Client: The target is UPF0102 protein HMPREF3293_02274 from Christensenella, with this sequence: MTDAMRLGKAGENMVCRYVLQKGMKLLARNYRAGKGEVDLIALDGKTVVFIEVKTRSNMNFGTAAEAVGYRKQQILIQTAQRYIAEHRLYDSNIRFDVAEVYPKEGSRLNYIENAFGVN

The starting minibinder is: MEIREIEISYRLFLHLLGALAALADLSEPRDFVARYRDPEGRPGERFLTRAQFELVRAARRRAR

The predicted pose of the binder on its target:
Amino acid sequence: MTDAMRLGKAGENMVCRYVLQKGMKLLARNYRAGKGEVDLIALDGKTVVFIEVKTRSNMNFGTAAEAVGYRKQQILIQTAQRYIAEHRLYDSNIRFDVAEVYPKEGSRLNYIENAFGVN
Amino acid sequence: MEIREIEISYRLFLHLLGALAALADLSEPRDFVARYRDPEGRPGERFLTRAQFELVRAARRRAR
Repeated sequence: MTDAMRLGKAGENMVCRYVLQKGMKLLARNYRAGKGEVDLIALDGKTVVFIEVKTRSNMNFGTAAEAVGYRKQQILIQTAQRYIAEHRLYDSNIRFDVAEVYPKEGSRLNYIENAFGVN
Repeated sequence: MEIREIEISYRLFLHLLGALAALADLSEPRDFVARYRDPEGRPGERFLTRAQFELVRAARRRAR
């Protein structure tokens, strides 16, 4: 396992712990459909939450605020729609969150609810 | 001690998706895990209820 893969796994584990501590339920990790991928899928009450995890090896101040570009947002929305269909969750609310994690910088986590919406 | 995790082939996982969806109960705990690797070797995980986990276990036994 490369250092980059090890760092990415550590970041996802941090977000999993955060999600559980907030009282959410985990549904899936590394869901893929078509050309899209969602890092984590969780349930927050009746809302299905699709979480993109951005893991950084270090932090240059001023660069961590970029969340998810428009093209990536569209792919995530399409992927979320496939998850909803596959699991027959048509009546659930959905939400897209972003978690920025810095595993080597004191395990910092910046969790952004409703990072973007469906357009 | 209770077994709470299972590893399955990607082909079996895809085959079971419909049945897993039919057994989904969002009010139940998801204390069980099915792990698989996609055709590129990347890991994936699904967190399952007990009923879903038992279905996966039975299906894996039949596939062997």

Consultant: Every structure and binding outcome here is a computed prediction, not a measurement.

Client: Is the binder edit Gly44→Val an upgrade over the starting design, our reference?

Consultant: No, it's predicted to be a large downgrade. Gly44, in the binder's third strand, only grazes target Arg29 and Asn30. Valine adds a branched side chain and restricts the backbone, and this candidate has no reliable placement on the target. Those light contacts don't explain so large a loss.

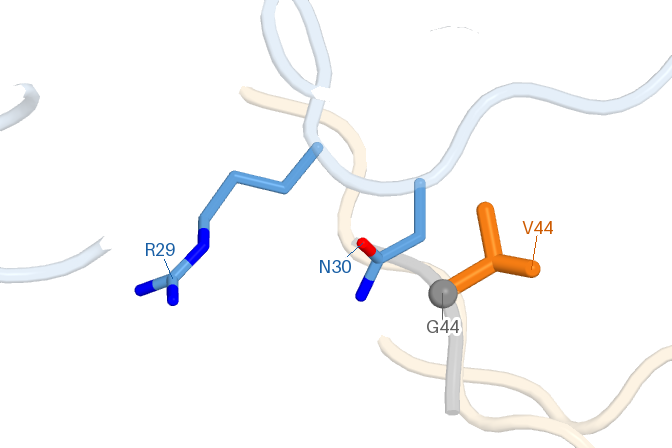
Gly44→Val beside target Arg29 and Asn30, with the old residue gray, the new one orange and target residues blue. The close-ups each come from a single predicted structure, whose polar contacts are dashed; the text goes by what most predictions agree on, which may be fewer bonds.

Client: Does Phe47→Leu make the binder–target association less stable?

Consultant: Yes, the modelled association becomes far less stable. Phe47, also in the third strand, lies against target Leu26, Leu27, Ala28 and Arg29, and its backbone hydrogen-bonds to that of Leu27. Leucine gives no dependable bound arrangement, which suggests that hydrophobicity alone cannot replace the ring's fit.

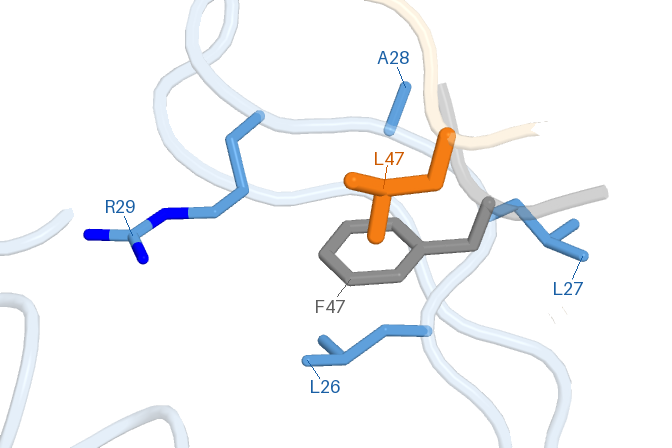
Phe47→Leu with target Leu26, Leu27, Ala28 and Arg29.

Client: How would you categorise Ala22→Pro: affinity-enhancing, affinity-reducing or affinity-neutral?

Consultant: Affinity-neutral, by prediction. Position 22, in the binder's first helix, just brushes target Arg88 with either residue, so it probably contributes little to the interface. The reference keeps alanine.

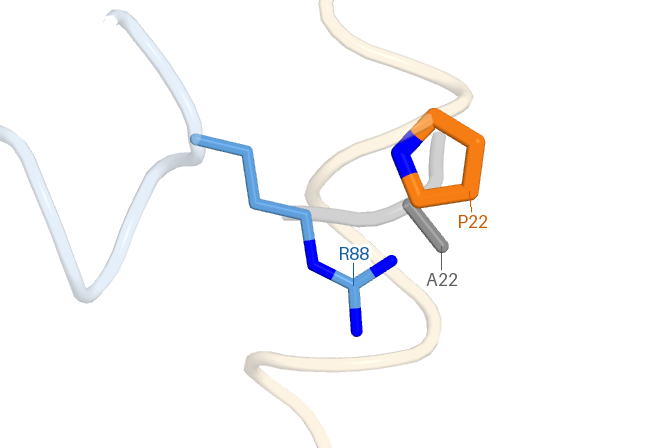
Ala22→Pro near target Arg88.

Client: Is Phe47→Tyr an upgrade for binding?

Consultant: No, it's a steep computed downgrade. Tyrosine keeps the ring and adds only a hydroxyl, yet no convincing complex emerges. Perhaps the surface that phenylalanine covers, target Leu26 through Arg29, cannot accommodate the extra length or polarity.

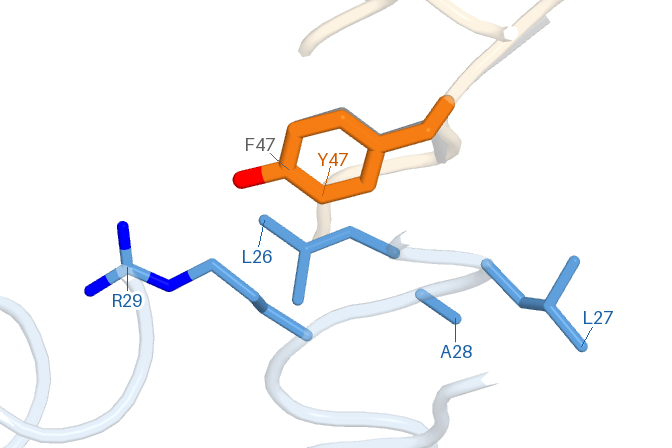
Phe47→Tyr alongside target Leu26 through Arg29.

Client: Does Glu45→Leu destabilise the association?

Consultant: Yes, it's expected to be much less stable. Binder Glu45 rests against target Arg29, and their backbones hydrogen-bond, strand to strand. Leucine could in principle keep that bond, but the binder's position becomes uncertain. An acidic side chain plausibly suits the positive arginine better than a greasy one.

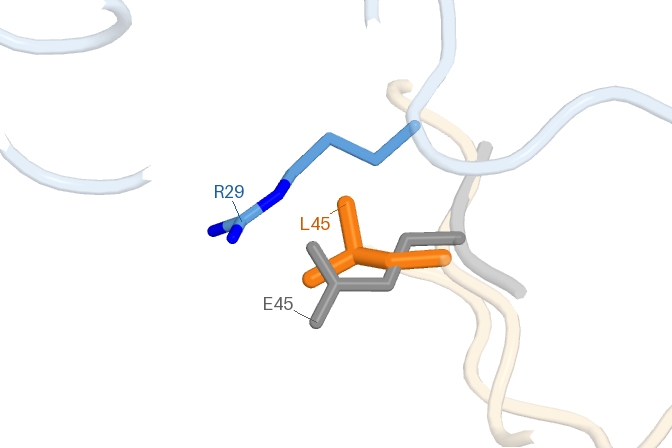
Glu45→Leu laid onto the reference pose, beside target Arg29.

Client: Which category fits Arg46→Phe?

Consultant: Strongly affinity-reducing, in the prediction. Arg46, in the binder's third strand, sits against target Ala28 and Tyr31 and hydrogen-bonds to target His87. Phenylalanine yields no trustworthy pose. This partly polar site may be a poor home for a bulky, wholly nonpolar ring.

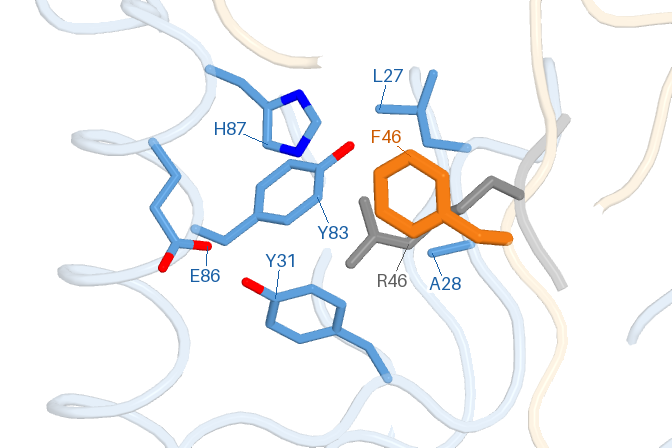
Arg46→Phe among target residues including Ala28, Tyr31 and His87.

Client: Is Glu45→Trp an upgrade over the reference?

Consultant: No, predicted binding takes a major downgrade. Where glutamate pairs with target Arg29, tryptophan leaves the binder without a well-defined position. It removes the negative charge and adds considerable bulk, and either could be responsible.

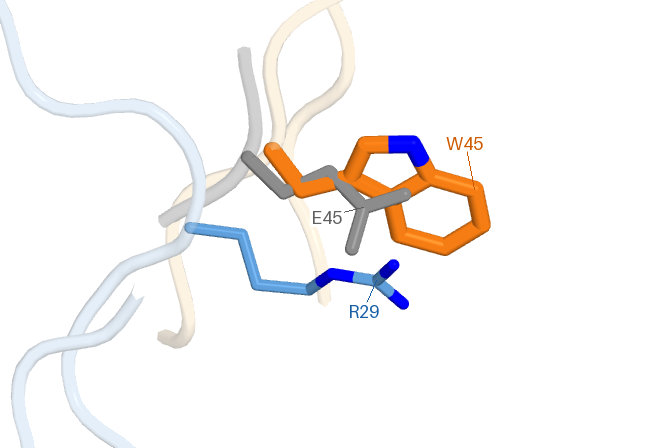
Glu45→Trp superimposed on the reference pose, next to target Arg29.

Client: Does Phe47→Trp make the association less stable?

Consultant: Yes, far less stable in the model. Phenylalanine's packing along target Leu26 through Arg29 gives way to an uncertain arrangement. The larger double ring may simply not fit, and aromatic character is apparently not enough.

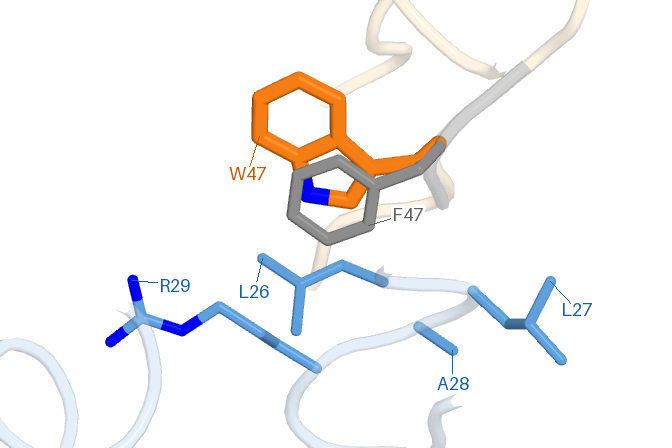
Phe47→Trp laid onto the reference pose, with target Leu26 through Arg29.

Client: Is Leu26→Pro in the binder affinity-enhancing, affinity-reducing or affinity-neutral?

Consultant: Affinity-reducing as computed, though less drastically than the earlier losses. The binder's Leu26 is a loop residue that nestles against target Leu43 and Leu89 and makes a backbone hydrogen bond with target Lys25. Proline gives no reliable complex, possibly because it shortens that hydrophobic reach and constrains the loop.

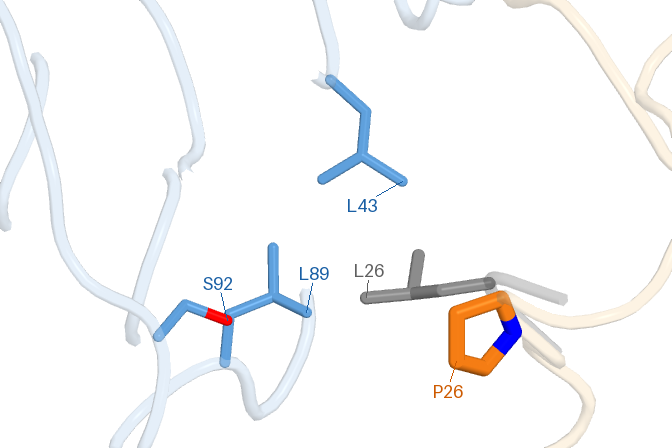
Binder Leu26→Pro placed on the reference pose, near target Leu43, Leu89 and Ser92.

Client: Is Arg46→His an upgrade?

Consultant: Yes, it's a predicted upgrade, and this candidate becomes the reference. Arginine's packing on target Ala28 and Tyr31 and its hydrogen bond to target His87 are replaced by glancing contacts with target Leu27, Ala28, Tyr83 and His87. These don't account for the gain, though a compact polar ring may be easier to accommodate.

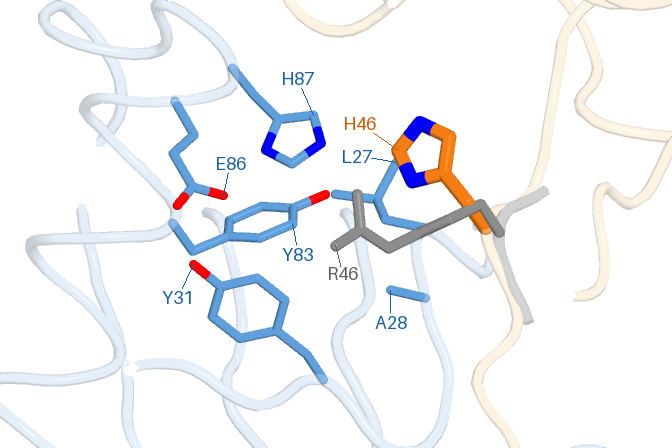
Arg46→His with target Leu27, Ala28, Tyr31, Tyr83, Glu86 and His87.

Client: Does His46→Pro make the association less stable?

Consultant: Yes, computed stability falls sharply. Histidine touches the target only lightly, but with proline no clear binding mode remains. Proline lacks a backbone NH and tends to disrupt strands, so it may disturb the target pairing of its binder neighbours, Glu45 and Phe47.

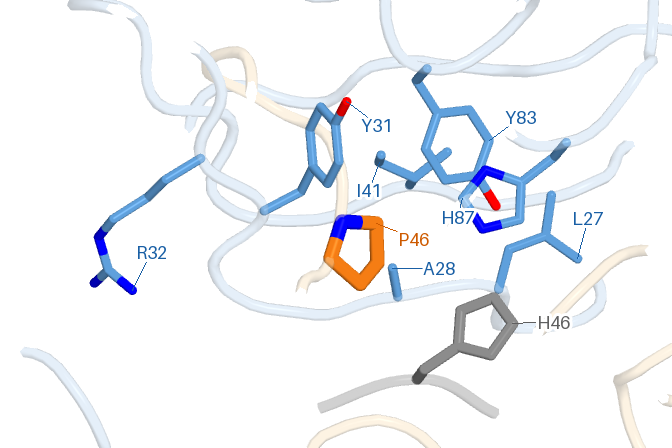
His46→Pro laid onto the reference pose, with target residues including Ala28, Tyr31 and His87.

Client: How do you categorise Glu45→Pro?

Consultant: As heavily affinity-reducing, going by the model. In the current reference, binder Glu45 forms a salt bridge with target Arg29 on top of its packing and backbone hydrogen bond. Proline offers neither the charge nor a backbone donor, a likely reason this candidate has no credible pose.

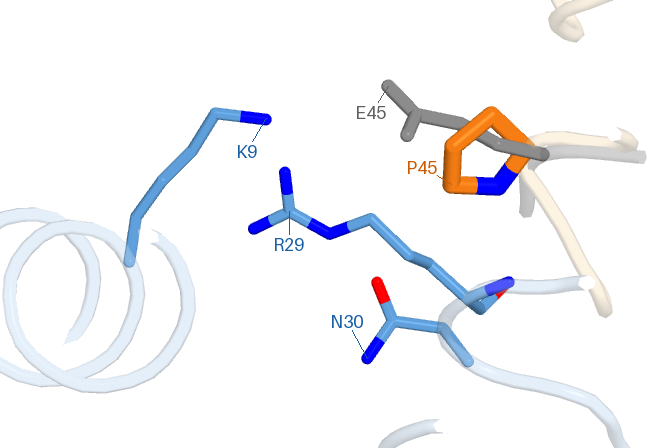
Glu45→Pro overlaid on the reference pose, near target Lys9, Arg29 and Asn30.

Client: Is Phe47→Gln an upgrade for binding?

Consultant: No, a severe downgrade is expected, with no settled placement. Flexible, polar glutamine is presumably a poor substitute for a flat hydrophobic ring spread across target Leu26 through Arg29.

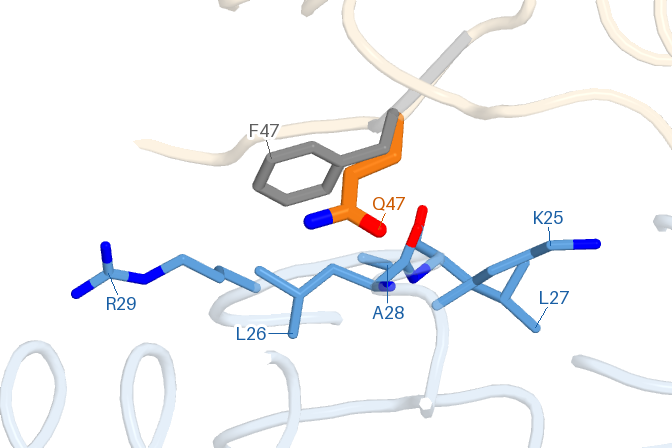
Phe47→Gln set on the reference pose, beside target Lys25 through Arg29.

Client: Does Asp38→Trp destabilise the complex?

Consultant: Yes, the predicted association is much less stable. Asp38, in the binder's second strand, forms a salt bridge with target Arg32. Tryptophan instead lies against target Tyr31 and Arg32 and hydrogen-bonds to the backbone of target Asn30.

Nearby contacts shift too. Binder Glu40 gains a backbone hydrogen bond to target Arg32, while that of binder Pro43 moves from target Arg32 to Asn30. Binder Arg42 leaves the like-charged Arg32 for a salt bridge with target Glu12. The new contacts apparently don't compensate for losing the original arrangement.

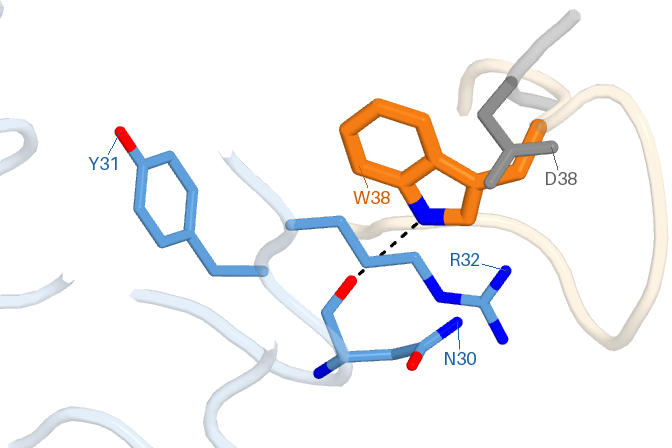
Asp38→Trp with target Asn30, Tyr31 and Arg32.

Client: Which category does Phe47→Ile fall into?

Consultant: Affinity-reducing, by a wide predicted margin. Isoleucine is hydrophobic and generally comfortable in strands, yet the binder has no dependable position with it. The surface from target Leu26 through Arg29 seems to select phenylalanine's particular shape.

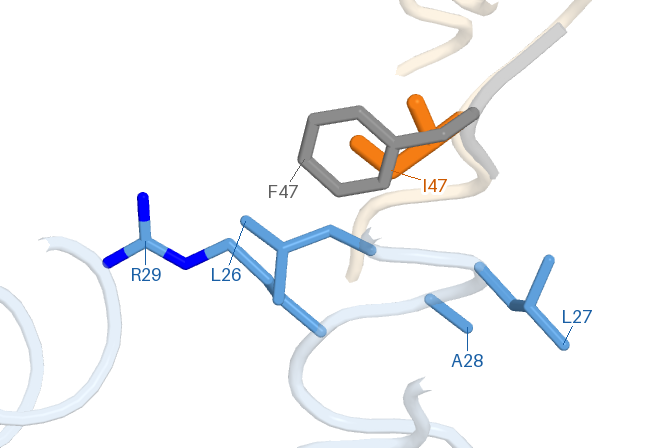
Phe47→Ile next to target Leu26 through Arg29.

Client: With His46 in the binder, is Gly44→Val an upgrade?

Consultant: Yes, here it's a modelled upgrade, and the reference now carries Gly44→Val/Arg46→His. Glycine skims target Arg29, Asn30 and Arg32, whereas valine packs against Asn30, and binder His46 now settles onto target Ala28. The same edit fares far worse alongside binder Arg46, so its effect depends on that neighbour, perhaps through how the strand seats.

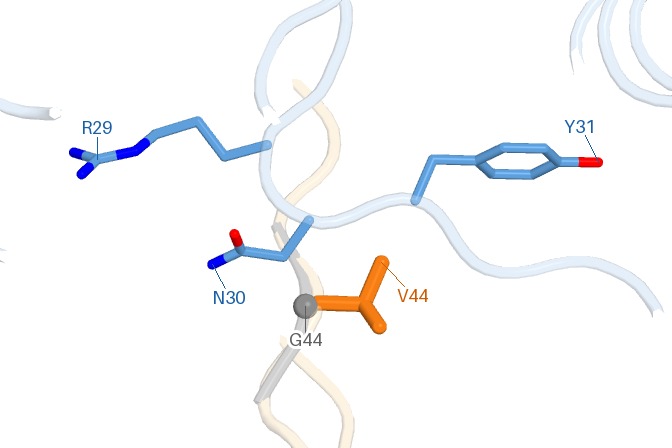
Gly44→Val with target Arg29, Asn30 and Tyr31.

Client: Does Glu28→Arg make the association less stable?

Consultant: No, predicted stability is about the same. This binder loop position hardly reaches target Lys25 with either residue, which probably explains why reversing the charge matters so little. The reference keeps glutamate.

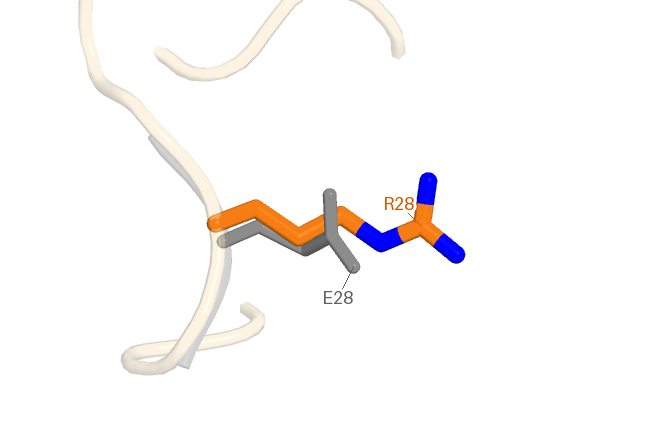
Glu28→Arg, with no target residue close enough to be drawn.

Client: How would you categorise Phe13→Tyr?

Consultant: Affinity-enhancing in the prediction, so it joins the reference. Phe13, in the binder's first helix, has no consistent target contact, while tyrosine hydrogen-bonds to Glu86 and His87 on a target helix. Binder Ser27 loses a backbone hydrogen bond to target Lys25, but the added hydroxyl appears to more than repay that.

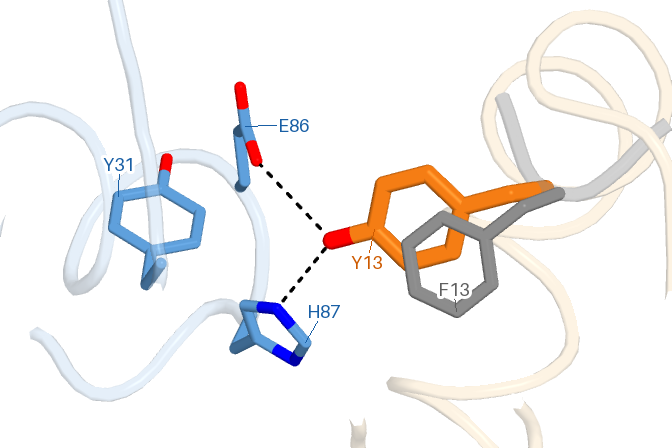
Phe13→Tyr near target Tyr31, Glu86 and His87.

Client: Which design is best overall?

Consultant: The one carrying Phe13→Tyr/Gly44→Val/Arg46→His. It is predicted to bind far better than the start, with a confidently modelled interface. Its sequence is: MEIREIEISYRLYLHLLGALAALADLSEPRDFVARYRDPEGRPVEHFLTRAQFELVRAARRRAR

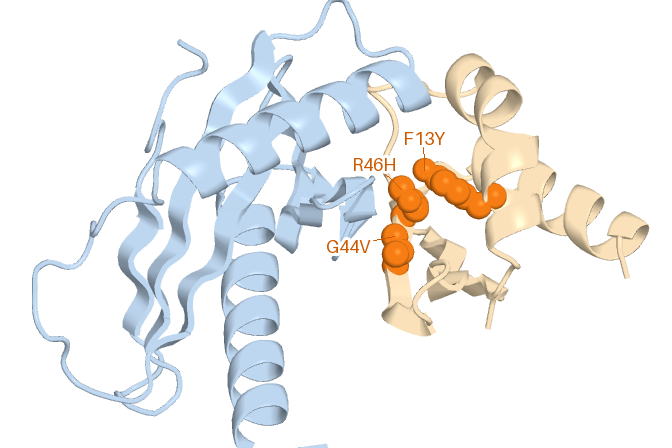
The whole final complex, with the target pale blue, the binder pale orange and side chains that differ from the start as orange spheres.

Client: What does this target want from a binder?

Consultant: The predictions favor a binder strand paired with the target's backbone at Leu27 and Arg29. On that binder strand, they favor phenylalanine at 47 to cover target Leu26 through Arg29, and glutamate at 45 to meet Arg29's charge. Compact, polar histidine suits 46, against target Ala28 and Tyr31. Valine at 44 packs against target Asn30, but helps with histidine at 46 and hurts with arginine there.

Around that strand, they favor binder Asp38 for its salt bridge with target Arg32, hydrophobic binder Leu26 against target Leu43 and Leu89, and binder Tyr13 for hydrogen bonds to target Glu86 and His87. Binder Leu17, Ala21 and Arg30 add packing, though no edit probes them, and the edits at peripheral binder positions 22 and 28 make little difference.

In the binder, the predictions argue against proline at 26, 45 or 46, phenylalanine at 46, and trading the acids at 38 or 45 for large hydrophobic residues. They argue most consistently against replacing Phe47, where even close chemical relatives fare far worse.